Interviewer: This site on a bacterial SnoaL-like domain-containing protein mixes greasy side chains with charged ones and exposed backbone. How does a nanobody cover the first kind while leaving the polar groups with partners?

The target sequence is: MTPTAIALSLHRALEAGRSGDELRRYFAPDAVTVEHPNLVRPTGGRLALAEMLAASVAGAGLLAGQKYDVHAAVEAGATAILRLTWTGVIARDTGPYRAGDELVAHIAQFVETADGLITSIETFDCYEPMPSS

The starting nanobody is: ELQLVESGGGLVQAGGSLTVSCAASGRTDSIDYMAWSRQAPGKERELVAGISRLGFTRYADTVKGRFTISRDNAKNTLYLQMNSLKPEDTAMYYCAASESFSRMFFFIVTYWGQGTQVTVSG

Folding the sequences together gives this model.
Amino acid sequence: MTPTAIALSLHRALEAGRSGDELRRYFAPDAVTVEHPNLVRPTGGRLALAEMLAASVAGAGLLAGQKYDVHAAVEAGATAILRLTWTGVIARDTGPYRAGDELVAHIAQFVETADGLITSIETFDCYEPMPSS
Amino acid sequence: ELQLVESGGGLVQAGGSLTVSCAASGRTDSIDYMAWSRQAPGKERELVAGISRLGFTRYADTVKGRFTISRDNAKNTLYLQMNSLKPEDTAMYYCAASESFSRMFFFIVTYWGQGTQVTVSG
Repeated sequence: MTPTAIALSLHRALEAGRSGDELRRYFAPDAVTVEHPNLVRPTGGRLALAEMLAASVAGAGLLAGQKYDVHAAVEAGATAILRLTWTGVIARDTGPYRAGDELVAHIAQFVETADGLITSIETFDCYEPMPSS
Repeated sequence: ELQLVESGGGLVQAGGSLTVSCAASGRTDSIDYMAWSRQAPGKERELVAGISRLGFTRYADTVKGRFTISRDNAKNTLYLQMNSLKPEDTAMYYCAASESFSRMFFFIVTYWGQGTQVTVSG
């Protein structure tokens, strides 16, 4: 699979509510995600594979739905760079969010691959303003 | 082992004012957002006010203009100043702190205190 096709497959799995071991197959064992500071995660962060999978299990059900709309993708060797819009709808009150809140982020997503597996995702998330109450 | 301890609740007459406080201790550097929620008898817990690490605030419509949330980062203490109190404000008030581990996997952990009772008599 191309780096872009692998990234899109992961988006479809996340949209379908897949979590935990259902996501393992997309990643190399040493995979990491890097999230730069943004409105949802102000300090940013870095997760290794075990942490990603645990987060996905713990976060299951917090979104009523989500969608990845890819506008453009550029490939350079084993790298895919995607420009996309992510939309998420909150399922239940949690942290700063209330059930039914819609979050919208415009994202640049850098996906590195090796041997058909994701080795890293670096994400730059530009959120639209928080829903007002 | 983040810990949240609320204080300052009590009985107050309608039209009065009260400040509740929440002291955070332990692993506080990872906290992105703090909030006050309340639960009245027979009702679901509802957000009252929230404040981000950067000072962005959010208020429930029912408290706007009467309540003020603030945060003392040096003391890791959250405050809610409640003015023009109404009997409808009677509830257990809970401090909450949230940290986000990832947007991609959308995992947010919220920690809760034990609550402090606010009773507004008419």

Designer: We can judge that by comparing each design with the incumbent, the best one so far. Every structure and binding outcome here is computed rather than measured.

Interviewer: Take F106Y, in the binder's CDR3 loop. What happens?

Designer: F106 lies among the target's L62, L63, I90, Y97 and L103. Tyrosine is predicted to weaken binding. No reliable bound structure emerges, but I infer that these mostly nonpolar neighbours offer a hydroxyl little in return for the water it gives up.

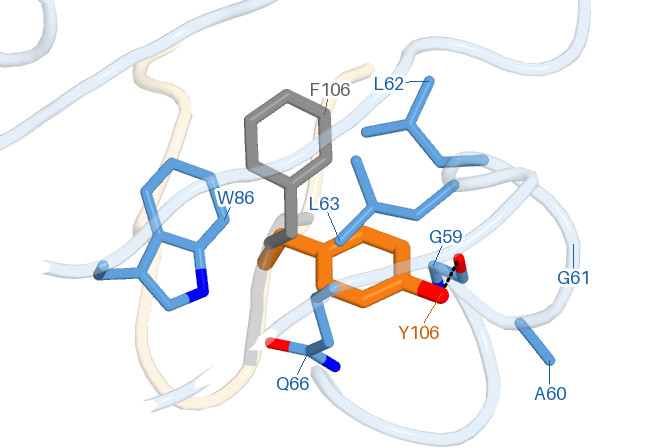
F106Y near target L62, L63 and W86, with the old side chain gray, the new one orange and target residues blue. In every panel, a dashed line is a polar contact in that particular model; the text counts only contacts that most of the models share.

Interviewer: And S102R, in the same loop?

Designer: S102 only grazes the target's E35, R41 and L47. With arginine, predicted affinity is lower. Its placement is uncertain, though added bulk or repulsion from R41 could outweigh any attraction to E35.

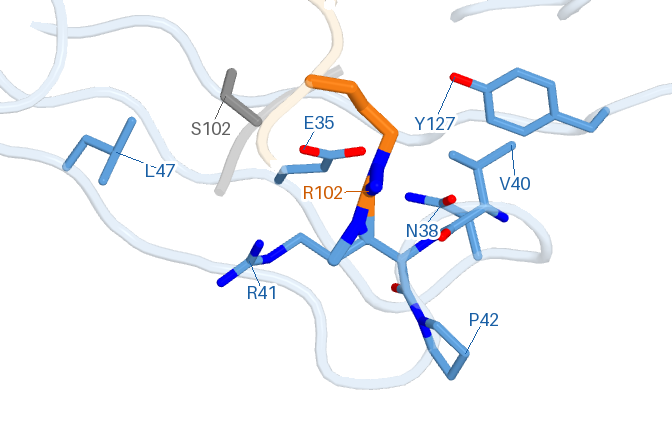
S102R beside target E35, R41 and L47.

Interviewer: What about D32F in CDR1?

Designer: D32 rests against the target's P42. The modelled interaction gets much stronger, and this design becomes the incumbent. F32 keeps P42 and also reaches the target's V40, P96 and M130. A ring probably suits this nonpolar patch better than a short carboxylate, which is costly to remove from water.

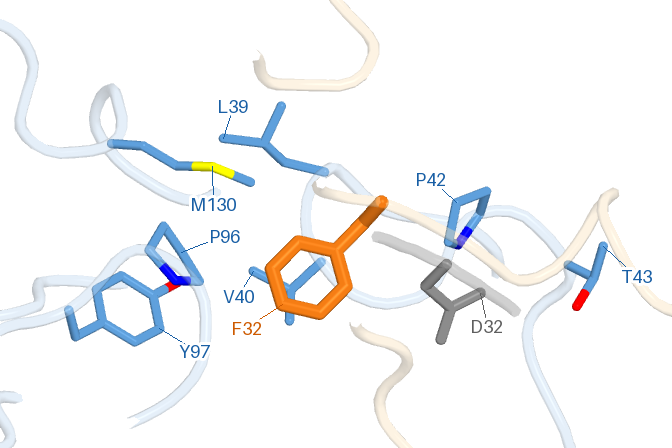
D32F among target V40, P42, P96 and M130.

Interviewer: With F32 carried forward, what does S100M do in CDR3?

Designer: S100 touches the target's V40 and R41, and its backbone hydrogen-bonds to R41. Predicted binding is about the same, so serine stays. Methionine keeps those contacts, and a backbone bond needs no particular side chain. Nearby, binder S102 and M104 gain hydrogen bonds to target E35, without evident benefit.

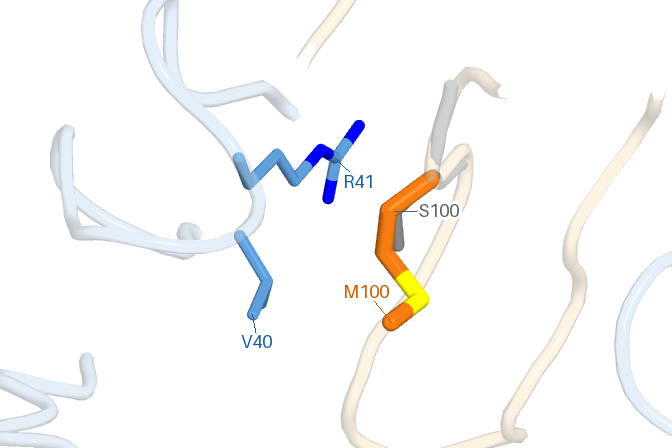
S100M next to target V40 and R41.

Interviewer: How does Y33W+F105T+I108P fare?

Designer: In CDR1, Y33 lies on the target's G95 and P96. In CDR3, F105 meets the target's L14, L23, M52, A55 and S56, while I108 meets its Y97. The combination is a far poorer predicted binder, with no trustworthy pose. Threonine may leave a cavity and proline may distort the loop, but this design cannot apportion blame.

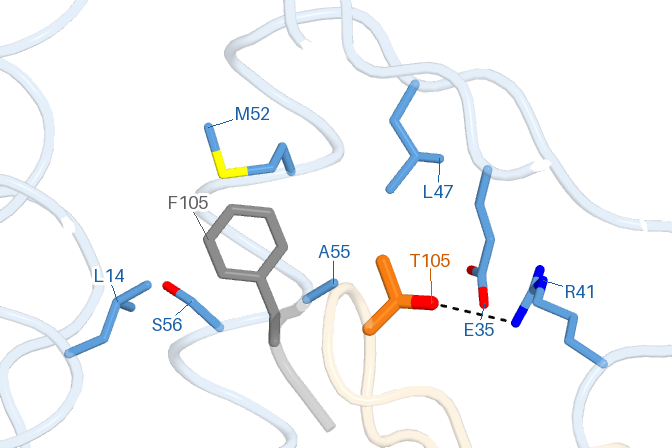
F105T, from the combined design, near target L14, M52, A55 and S56.

Interviewer: What does R103L do in CDR3?

Designer: R103 forms a salt bridge with the target's D125, hydrogen-bonds to its Y68 and lies against its W86 and Y127, while the backbone bonds to target E35. Leucine is predicted to impair binding severely. It touches only the target's T123. Arginine's length and charged tip apparently serve a polar network that a shorter hydrocarbon cannot join.

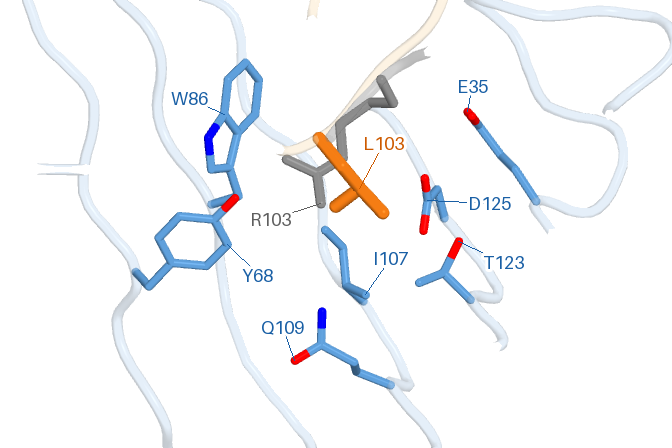
R103L among target E35, Y68, W86, T123 and D125.

Interviewer: And F105T by itself?

Designer: The F105 ring spans the target's helical residues L14, L23, M52, A55 and S56. Predicted affinity is far lower with threonine. It retains M52, A55 and S56 but loses the leucines, suggesting that this hydrophobic pocket needs a side chain with more reach. That could be enough to explain the earlier combination.

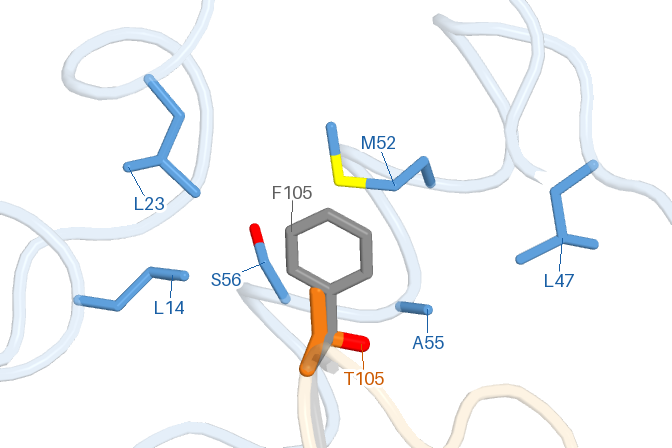
F105T facing target L14, L23, M52, A55 and S56.

Interviewer: Back in CDR1, what about Y33R?

Designer: Y33 covers the target's loop at G95 and P96. The modelled interaction gets much weaker. Arginine reaches the target's P96, Y97 and M130 but leaves G95. Target P96 also loses its contact with binder F32 and its hydrogen bond from binder R58. A flat ring probably fits this glycine-proline surface better than a flexible, charged chain.

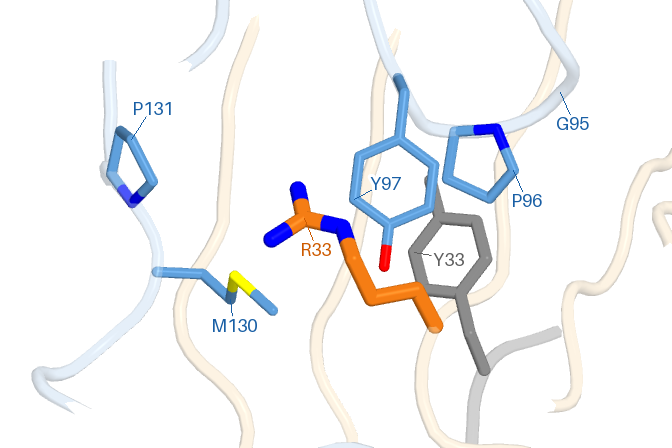
Y33R beside target G95, P96, Y97 and M130.

Interviewer: How about M104L in CDR3?

Designer: M104 contacts I121 on a target strand. Predicted affinity is essentially unchanged, and the incumbent stands. Leucine touches the target's L14 instead, so one hydrophobic contact seems to stand in for another.

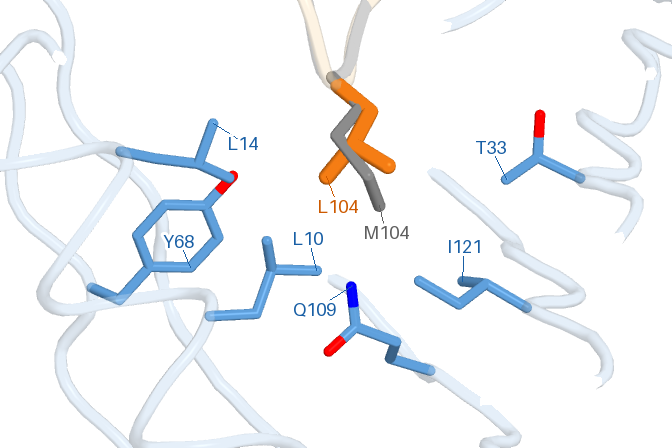
M104L near target L14, T33 and I121.

Interviewer: What happens with R53V in CDR2?

Designer: In the incumbent, R53 leans on the target's P42. Valine makes a poorer predicted binder. It still touches P42, so the local contacts don't explain the result. Farther away, binder R103 loses its hydrogen bond to target Y68 while bonds to target E35 appear, but any causal link is uncertain.

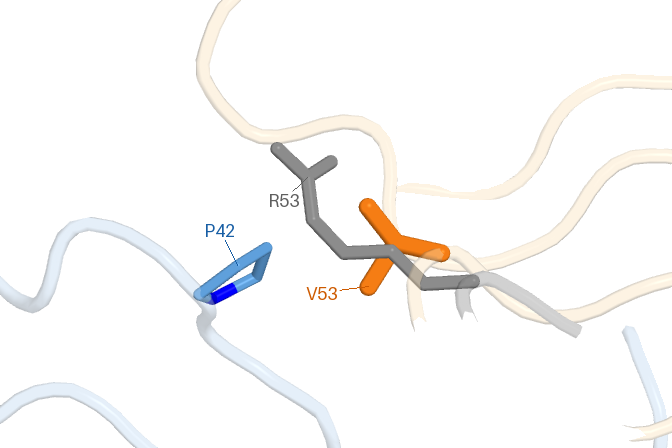
R53V against target P42.

Interviewer: And F105K?

Designer: F105 occupies the pocket lined by the target's L14, L23 and M52. Lysine is predicted to weaken binding greatly, and the complex cannot be modelled with confidence. Lysine is longer than threonine, but it would presumably bury a charge without a partner. Reach alone seems insufficient.

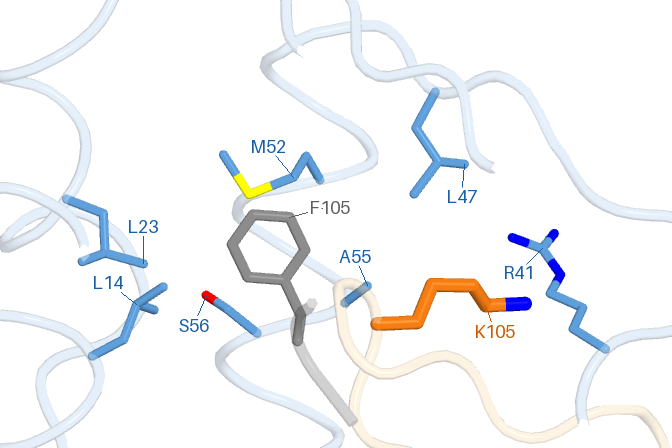
F105K near target L14, L23, M52 and A55.

Interviewer: What does S98R do, near the base of CDR3?

Designer: S98 makes only glancing contact with the target's G95. Predicted affinity is much lower with arginine. There is no dependable structure to inspect, so crowding is only a guess. Still, a residue with little target contact does not necessarily have room to grow.

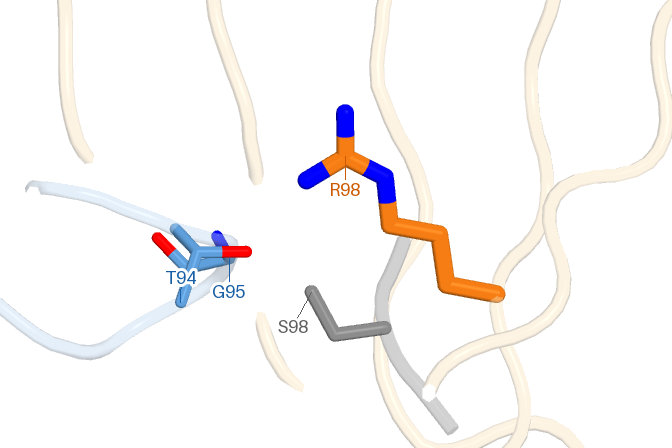
S98R beside target T94 and G95.

Interviewer: How does D29S+S98M+S100M compare?

Designer: D29, in CDR1, touches the target's T43, while S98 skims its G95 and S100 meets its V40 and R41. Together the substitutions are predicted to impair binding sharply. S29 scarcely reaches the target, and M98 contacts target P96 and Y97, while binder F32 loses target P96 and M130. Since S100M alone is neutral, suspicion falls on the others. Bulk at binder position 98 might displace F32, but D29S could also contribute.

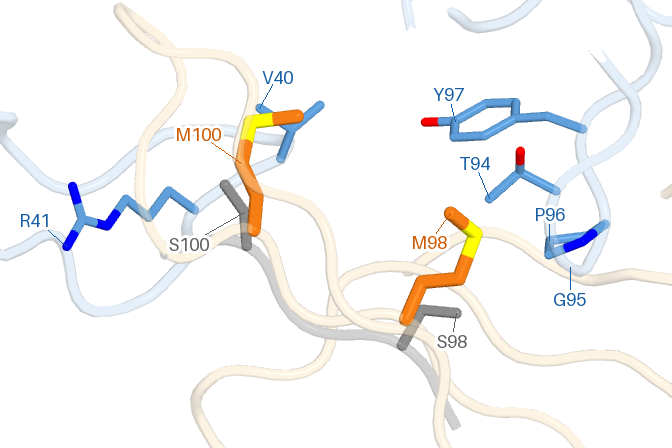
S100M and S98M with target V40, R41, G95, P96 and Y97.

Interviewer: And Y33W+S52M+S100M?

Designer: Y33 sits on the target's G95 and P96, S52 in CDR2 brushes its M130, and S100 adjoins its V40 and R41. This design is predicted to strengthen binding and becomes the incumbent, with all three substitutions kept. W33 preserves the ring contacts and adds a hydrogen bond to the G95 backbone. The binder's new M52 reaches target L39, P96 and M130, while M100 keeps serine's contacts. I suspect the gain comes from W33's bond or binder M52's nonpolar coverage, though neither is isolated.

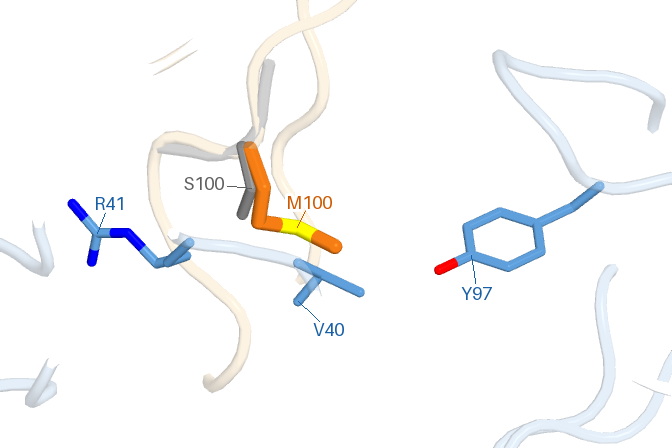
S100M, from the combined design, near target V40, R41 and Y97.

Interviewer: What does F105T do in this background?

Designer: F105 still contacts the target's L14, L23, M52, A55 and S56. The modelled interaction gets weaker, so phenylalanine stays. Threonine again loses L14 and L23. Binder F101 picks up target L47 and A55, and binder M104 picks up target M52, but these contacts apparently cannot replace a filled pocket.

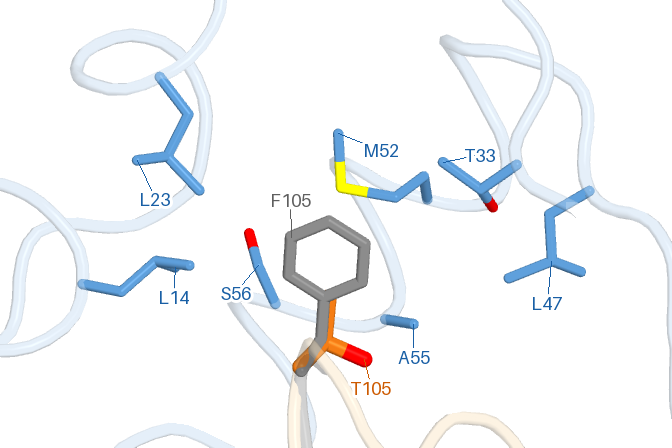
F105T among target L14, L23, T33, L47 and M52.

Interviewer: What about F56W in CDR2?

Designer: F56 lies against the target's M130. Tryptophan gives a better predicted binder and is kept. W56 holds on to M130 and hydrogen-bonds to the backbone of target P131. The likely advantage is the indole NH, a donor that phenylalanine lacks. Contacts also shift elsewhere, with binder F105 gaining target F27 and T33, so the benefit may not be wholly local.

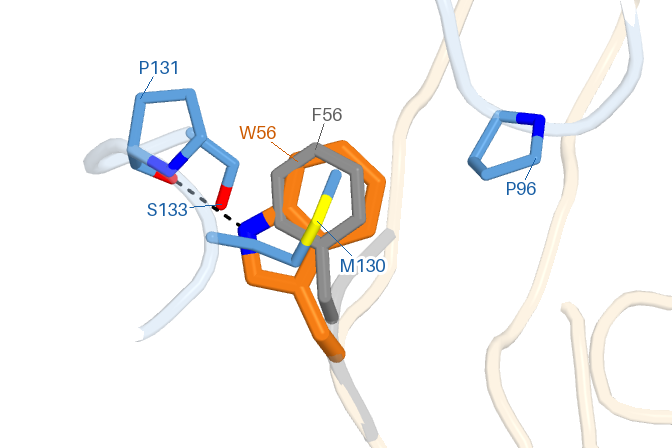
W56 from F56W beside target P96, M130, P131 and S133.

Interviewer: Which design is best overall?

Designer: The one carrying D32F+Y33W+S52M+F56W+S100M. Its predicted affinity is far higher than the starting nanobody's, and its interface is modelled with confidence.

Its sequence is: ELQLVESGGGLVQAGGSLTVSCAASGRTDSIFWMAWSRQAPGKERELVAGIMRLGWTRYADTVKGRFTISRDNAKNTLYLQMNSLKPEDTAMYYCAASEMFSRMFFFIVTYWGQGTQVTVSG

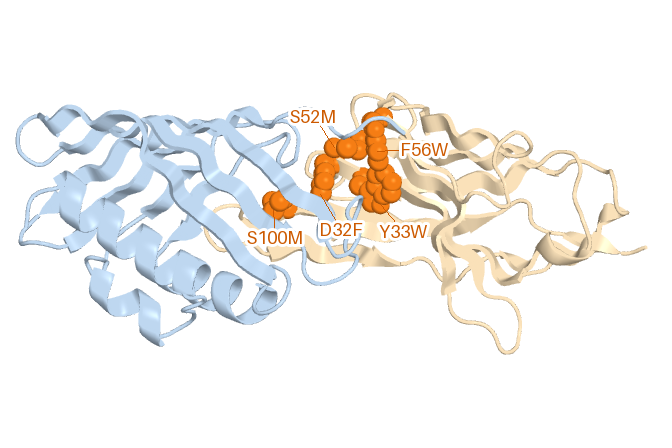
The whole final complex, with the target pale blue, the binder pale orange and side chains that differ from the start as orange spheres.

Interviewer: So what does this target want from a binder?

Designer: The predictions favor a CDR3 that answers both of the site's chemistries. Arginine at binder position 103 reaches the target's D125 and Y68. Phenylalanine at 105 fills the pocket at target L14 and L23, and phenylalanine at 106 suits the patch around target L62 and L63. Binder position 104 accepts methionine or leucine, and 100, which bonds through its backbone, accepts serine or methionine.

In CDR1 and CDR2, they favor broad nonpolar side chains over the target's loops: phenylalanine at 32, and tryptophan at 56, where it can also bond to exposed backbone. Tryptophan at 33 and methionine at 52 fit that pattern, though their support comes from a combined design.

On the binder, they argue against a small or charged residue at 105, a hydroxyl at 106, leucine at 103, valine at 53, and arginine at 33, 98 or 102. Position 98 is probably best left small.